# Nanobody variants against a Nocardia PucR helix-turn-helix protein

The target was a PucR C-terminal helix-turn-helix domain-containing protein from Nocardia.

Target sequence: MAETSSLASALLAGRPVSAIARESGIAIADEYHVVALAIPPHHDHHGPAADVAAEARHRAHRLQAALAERGGTAVLSQLSVGGGTVLIPRPRVGDRDIDLLIQHAARSAQIPVTATVVSSTAAGILAAAQRAHELLDVAQRLRVRHGVYRFDDLALEYQLTRPGPGREYLASLLDPLDGHPELRNTLVQHIGSGLYRQQTARILNVHVNTVDYRLRRIAQLTGLDPGQPAGLWYLQSALVAYAFSSAHRPDRQGEIC

Starting nanobody, numbered sequentially along the chain: QVQLVESGGALVQPGGSLRLSCAASGFTSSIYYQRWYRQAPGKEREWVAGIYPELGITKYEDSVKGRFTISRDDARNTVYLQMNSLKPEDTAVYYCAKSGDDDRGYTIIYWGQGTQVTVSS

Co-folded model of the target and the binder:
């Protein structure tokens, strides 16, 4: 446990590992699955703050143990209460098997995890971990379903959320809907329903004619018609970029957006 | 420290004109997107106009299109809102805004303090 944590820390820092690996008796593989992993906070906990913190540490330890059980002693991890990084030797566990390993460990620990995986040589672990955690941040802000994701699952969302004028411009396409919260909510729900007007109306508890009216108003105000492929594409992209606005920051209250 | 200061708000008669200014200071980087919002008493804040100098794009809310013009003076780091043919429904506190990133990668909007525009006879 302490030797594997020390070796994981060295690999993740890009430090030389030969002596540490020799002392620990753990062979360094040529290639790894580099896993960035998020553990959600435990909701509905009513106890004192100390009990909450102890439960969070216990949950993290359960997950670490479940990963080691399924991946063997060559699995290296650096996990805390919010998650962390796991290194799994690639020759031991294939690409499809890594998804099953993570899912089974999460189920065994009774923790719904979100994880991202980047394959790397041992020398590339630092860069791969950085990319995996960057992708995980995107997945979490977009509130994707719990599960295992790779770059090609989220490549478009990753690109649309890079800091800079493109993200800012895309998010701002929704500015004309400021002051019209029912229109923005209708857009979000309509896209989420698969563009089925009747399903959107059911979710919103309104008549379908109200949905049709609101979609026309969205097109008028934004200049982007959700009933046309180009308009829909830009509106969907705007919603992805908007997920990085301060309005979605967990601790924000009372700010003007 | 980024600071946005609006000026130019006044009492004017219907049909009149005003020019609002938003001077930005404390920036070390380019300004990408600046915009004007307004908030009438008892109403939600609404977007009015936006400018993307690097993209050469200006955009306007429908009710002000053709009457308002947003522009920027790069040398003075100042954005303007020229308001013509003013109507009583244009009465509001006008705010300028600029986006930036916080330490967690969220986009934060920096706001000015606002300038009052009142259109009445």
């Amino acid at each position: 446990m302490a030797e594997t944590s020390s070796l994981a820390s060295a690999l993740l820092a890009g430090r030389p590992v030969s002596a540490i690996a020799r002392e620990s008796g753990i062979a360094i593989a040529d290639e790894y699955h580099v896993v960035a992993l998020a553990i959600p906070p435990h909701h509905d906990h009513h106890g004192p703050a100390a009990d909450v913190a102890a439960e969070a540490r216990h949950r993290a330890h359960r997950l670490q143990a479940a990963l080691a059980e399924r991946g063997g002693t060559a699995v290296l991890s650096q996990l805390s209460v919010g998650g962390g990084t796991v290194l799994i030797p690639r020759p031991r566990v294939g690409d499809r098997d890594i998804d099953l390993l993570i899912q089974h460990a999460a189920r065994s620990a009774q923790i719904p995890v979100t994880a991202t995986v980047v394959s790397s040589t041992a020398a590339g672990i630092l860069a791969a971990a950085q990319r995996a955690h960057e992708l995980l941040d995107v997945a979490q802000r977009l509130r994707v379903r719990h599960g295992v994701y790779r770059f090609d699952d989220l490549a478009l969302e990753y690109q649309l959320t890079r800091p800079g004028p493109g993200r800012e411009y895309l998010a701002s396409l929704l500015d004309p809907l400021d002051g019209h919260p029912e229109l923005r909510n209708t857009l979000v729900q309509h896209i989420g329903s698969g563009l089925y007007r009747q399903q959107t109306a059911r979710i919103l508890n309104v008549h379908v004619n109200t949905v049709d009216y609101r979609l026309r108003r969205i097109a008028q105000l934004t200049g982007l018609d959700p009933g046309q492929p180009a308009g829909l594409w830009y509106l969907q992209s705007a919603l992805v970029a908007y997920a990085f606005s301060s309005a979605h920051r967990p601790d924000r209250q009372g700010e003007i957006c | 420290q980024v600071q946005l200061v609006e000026s130019g708000g006044a009492l004017v008669q219907p049909g009149g004109s005003l020019r609002l200014s938003c001077a930005a200071s404390g920036f070390t980087s380019s300004i990408y997107y600046q915009r004007w919002y307004r908030q009438a008493p008892g109403k939600e804040r609404e977007w009015v106009a936006g400018i993307y100098p690097e993209l050469g794009i200006t955009k306007y809310e429908d009710s002000v299109k053709g009457r308002f013009t947003i522009s920027r003076d790069d040398a003075r780091n100042t954005v303007y809102l020229q308001m013509n043919s003013l109507k009583p429904e244009d009465t509001a506190v006008y705010y300028c805004a600029k986006s930036g990133d916080d330490d967690r990668g969220y986009t934060i909007i920096y706001w000015g303090q606002g300038t009052q525009v009142t259109v009445s006879s």

All structures and binding outcomes here were predicted computationally, and none was measured.

## 1. L55N and I108W

The first mutant swapped L to N at position 55 in CDR2 and I to W at position 108 in CDR3. L55 had rested against target Y169, while I108 only grazed target S246. Predicted binding deteriorated, and the starting design remained the parent. No reliable pose emerged, but a polar amide may have been a poor substitute for leucine against an aromatic ring, or tryptophan too bulky.

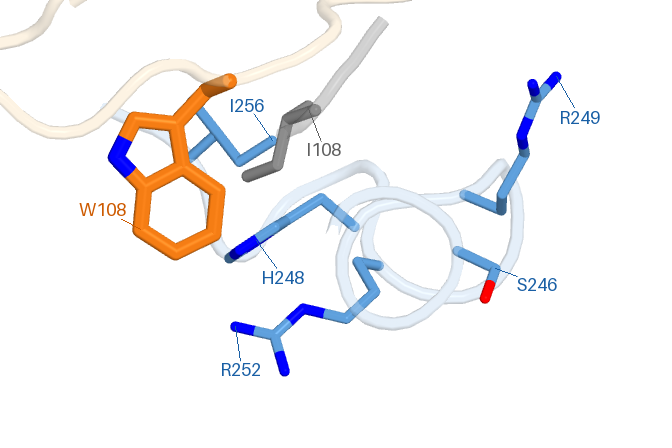
The I108W swap, with the old side chain gray, the new one orange, and target S246, H248, R249, R252 and I256 blue. Dashes in these pictures mark polar contacts in a single prediction; the text goes by what most predictions agree on, which may be fewer bonds.

## 2. Y33N and R104H

Next came Y to N at position 33 in CDR1 and R to H at position 104 in CDR3. Y33 had lain across target E168, S172 and D175, hydrogen-bonding to the last, and the R104 backbone had bonded to target R141. The computed binding outlook was negative. N33 bonded to target E168, while H104 kept the backbone bond and also engaged target R249. Binder Y52 picked up target S172 and D175, but binder T107 lost its bond to target R167. The new contacts apparently did not repay the losses.

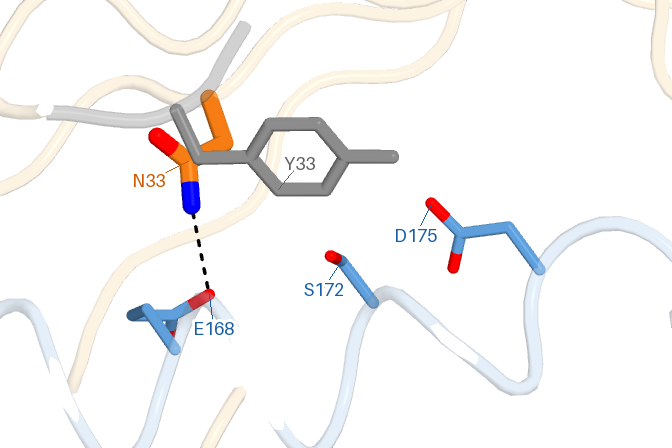
Y33N beside target E168, S172 and D175.

## 3. R35H and Y52S

This mutant changed R to H at position 35 in CDR1 and Y to S at position 52 in CDR2. R35 had formed a salt bridge with target D175, and Y52 had leaned on target Y169. The variant was predicted to bind far worse and could not be placed with confidence. Histidine, shorter and mostly neutral, would struggle to keep the bridge, and serine would cover little of the target ring.

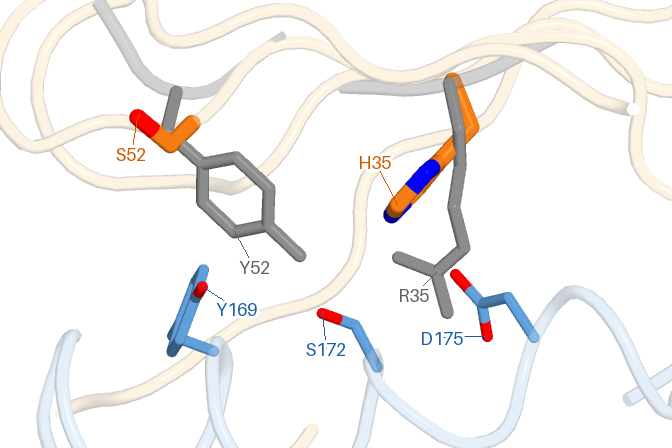
Y52S and R35H laid onto the parent's pose, with target Y169, S172 and D175.

## 4. E54G and Y106H

The swaps were E to G at position 54 in CDR2 and Y to H at position 106 in CDR3. E54 had brushed target P165, whereas Y106 sat against target R141, F244 and S246. The modelled interaction was greatly weakened. Without a dependable pose the cause stayed open: glycine may have loosened CDR2, or histidine may have suited its surroundings poorly.

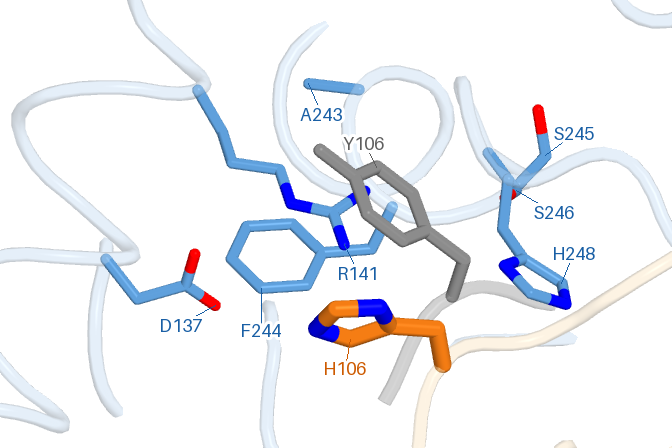
Y106H among target residues including D137, R141, F244 and S246.

## 5. Y33F and Y52R

Here Y to F at position 33 accompanied Y to R at position 52. The first tyrosine had hydrogen-bonded to target D175, and the second had touched target Y169. Relative to the parent, predicted binding was severely impaired, with no trustworthy pose. Phenylalanine lacked the hydroxyl for that bond, and arginine replaced a ring with a flexible, charged chain; either could have been responsible.

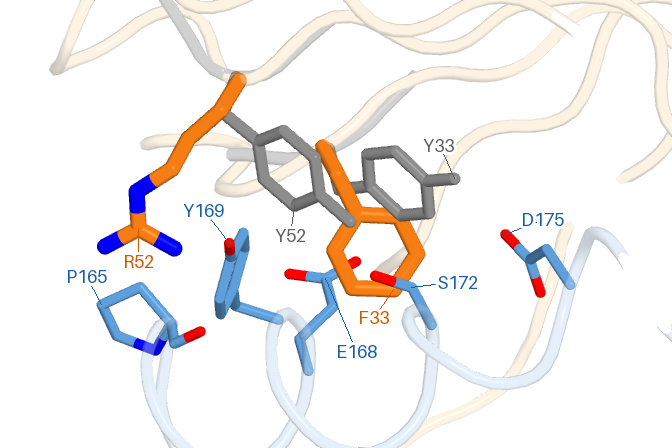
Y52R and Y33F laid onto the parent's pose, near target E168, Y169, S172 and D175.

## 6. Y52V and G105E

This pair was Y to V at position 52 and G to E at position 105 in CDR3. Y52 had contacted target Y169, and the G105 backbone had bonded to target R167. Binding was expected to deteriorate sharply, and the arrangement of the complex was uncertain. Valine may have been too short, or the CDR3 loop may have needed glycine's backbone freedom.

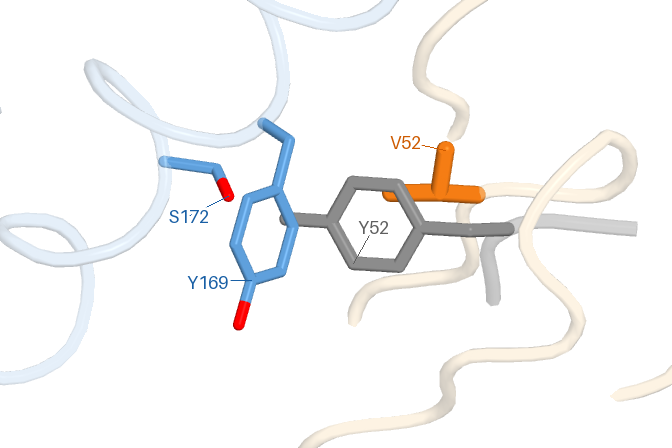
Y52V with target Y169 and S172.

## 7. Y32T and Y52F

The mutant carried Y to T at position 32 in CDR1 and Y to F at position 52. Y32 had rested on target P165 and E168, and Y52 on target Y169. The computed outlook was strongly positive, and this became the parent. T32 made no lasting contact, but F52 spread across target E168, Y169 and S172, and binder I31 reached E168 too. Shedding the hydroxyl may have let the ring settle against the helix, although trimming position 32 could also have made room.

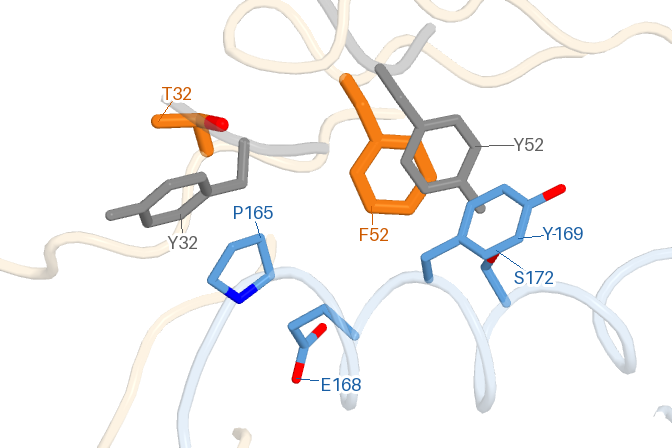
Y52F and Y32T facing target P165, E168, Y169 and S172.

## 8. K59Y and I109Q

The new parent received K to Y at position 59 in CDR2 and I to Q at position 109 in CDR3. K59 had hydrogen-bonded to both the backbone and side chain of target S172, while I109 had no regular partner. This variant was predicted to bind much more weakly. No convincing pose was found, but K59 was the likelier cause, since tyrosine could hardly reproduce both bonds of a flexible amine.

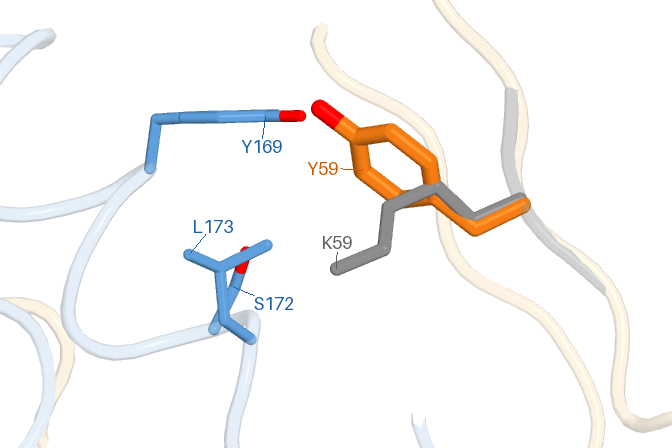
K59Y laid onto the parent's pose, beside target Y169, S172 and L173.

## 9. Y33W and F52L

These swaps were Y to W at position 33 and F to L at position 52. Y33 had touched target S172 and bonded to D175, while F52 covered target E168, Y169 and S172. The modelled interaction was much weaker. W33 kept the bond and added target Y169, but L52 touched only target P165, and binder D101 came near the like-charged target E168. Lost aromatic packing at 52 and charge repulsion plausibly both contributed.

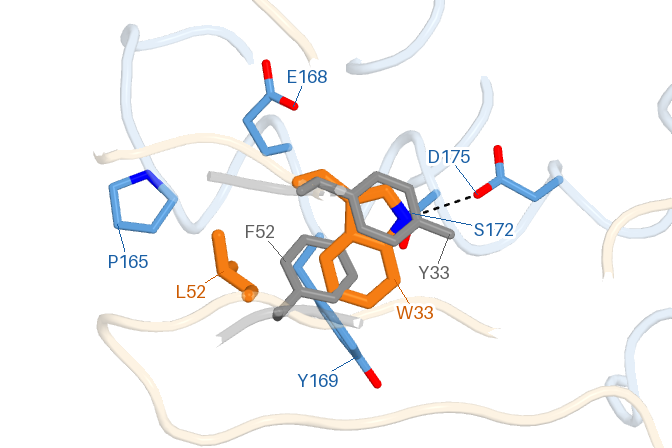
Y33W and F52L with target P165, E168, Y169, S172 and D175.

## 10. Y33I and T107Q

Y to I at position 33 was paired with T to Q at position 107 in CDR3. Y33 had bonded to target D175; T107 had bonded to target R167 and E168 and, backbone to backbone, to F244 and S246. Compared with the parent, predicted binding was impaired. I33 engaged target E168 instead, Q107 made only backbone bonds, and binder G105 let go of target R167. The missing hydroxyl bonds probably mattered.

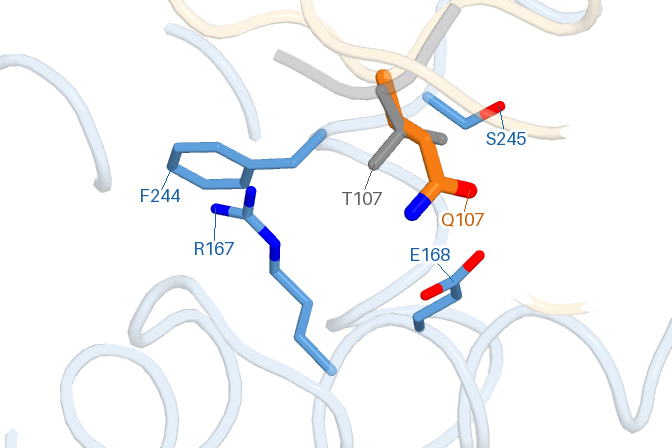
T107Q near target R167, E168, F244 and S245.

## 11. Y106N and I109V

This mutant changed Y to N at position 106 and I to V at position 109. Y106 had bonded to target D137 and R141 and lain against R141 and F244, while I109 had no persistent contact. Predicted binding stayed about the same, and the parent was kept. N106 held the bond to target R141, V109 met target A247, and binder T107 added a backbone bond to target S246. Either the ring was dispensable or these gains offset its loss.

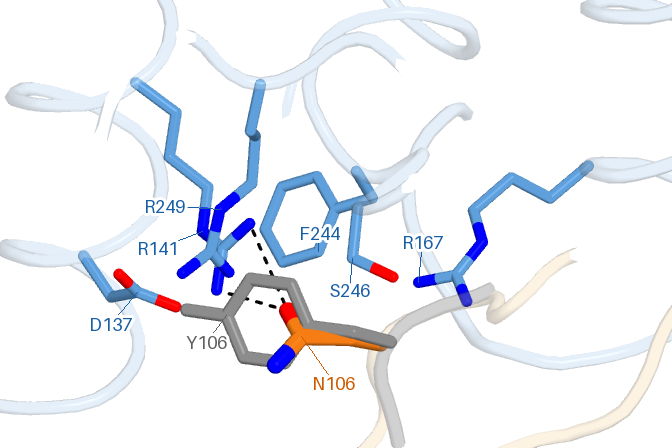
Y106N among target residues including D137, R141 and F244.

## 12. S99N and I109T

Both swaps lay in CDR3: S to N at position 99 and I to T at position 109. S99 had hydrogen-bonded to target E168, and I109 lacked a stable partner. The computed outlook was neutral, so the parent stayed. N99 preserved the bond and T109 remained unengaged, which likely explained the indifference.

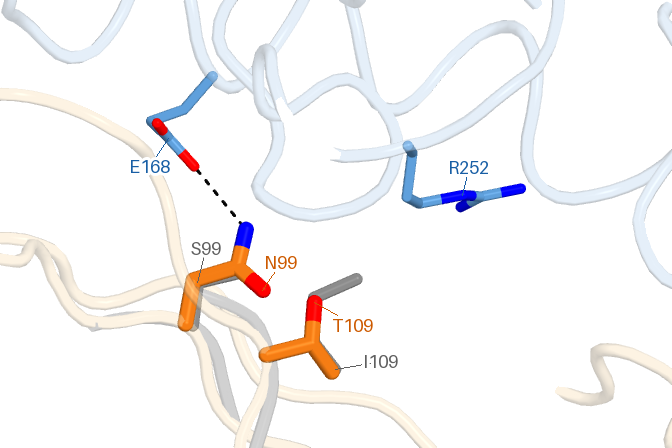
S99N and I109T with target E168 and R252.

## 13. E54D and D101Y

Here E to D at position 54 came with D to Y at position 101 in CDR3. E54 had skimmed target P165, and D101 held no consistent contact in this parent. The variant was predicted to bind better and became the parent. D54 still only skimmed, but Y101 lay on target P163 and bonded to the backbone of G164. Binder T107 gained target S245, while S99 lost its bond. The tyrosine's foothold on the target loop seemed the likelier source of the gain, though it was not tested alone.

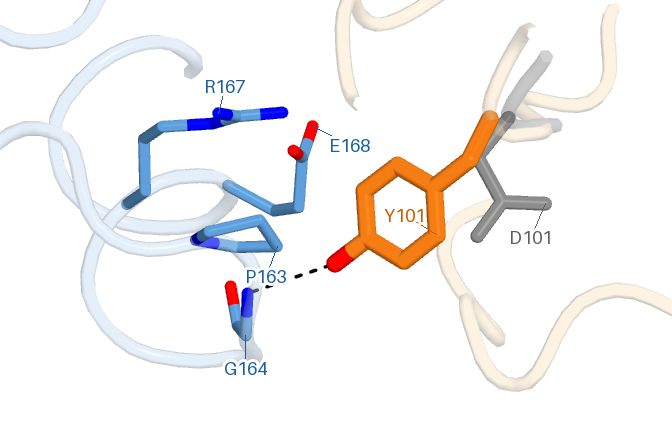
D101Y beside target P163, G164, R167 and E168.

## 14. Y101F and T107V

The swaps were Y to F at position 101 and T to V at position 107. Y101 had bonded to target G164, and the T107 side chain to target R167 and E168. The modelled interaction was greatly weakened. F101 hardly reached the target, while V107 kept its packing but bonded only to the backbone of target F244. Because both swaps roughly preserved shape, at least one hydroxyl was probably important.

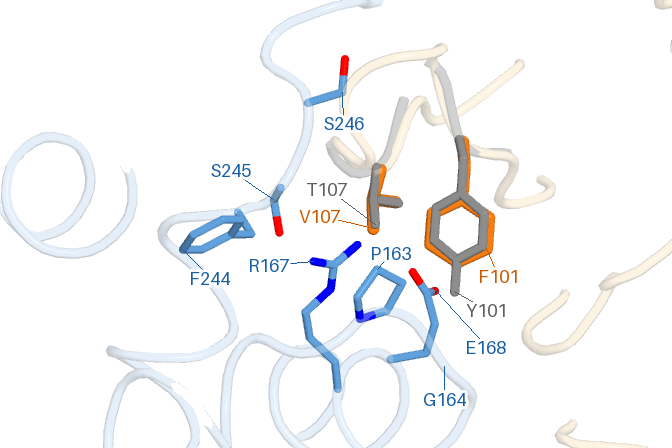
T107V and Y101F near target P163, G164, R167, E168 and F244 to S246.

## The best design and what the predictions favored

Mutant 13 was best overall, carrying Y32T, Y52F, E54D and D101Y. It had a confidently modelled interface and was predicted to bind far better than the start.

Final sequence: QVQLVESGGALVQPGGSLRLSCAASGFTSSITYQRWYRQAPGKEREWVAGIFPDLGITKYEDSVKGRFTISRDDARNTVYLQMNSLKPEDTAVYYCAKSGYDDRGYTIIYWGQGTQVTVSS

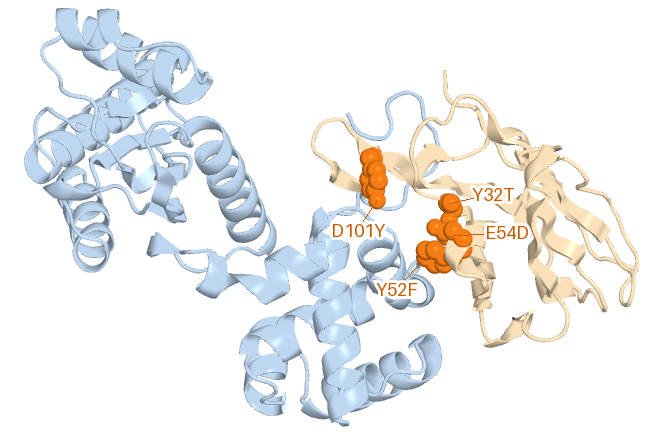
The final complex, with the target pale blue, the binder pale orange, and side chains that differ from the start as orange spheres.

Along the target helix around E168 to D175, the predictions favored phenylalanine at binder position 52, flanked by polar partners: Y33 and R35 for target D175, and K59 for target S172. The binder's framework residues Y37 and W47 extended this surface but were never varied. In CDR3, the favored set was tyrosine at 101 for target P163 and G164, glycine at 105 for target R167, and threonine at 107 for target R167 and E168. Binder positions 99 and 109 were more forgiving, and 106 accepted asparagine alongside V109.

Since every mutant carried two swaps, individual blame remained an inference. Still, the predictions argued against nonaromatic residues at 52, replacing Y33, R35, K59 or G105, and stripping the hydroxyls from 101 and 107 together.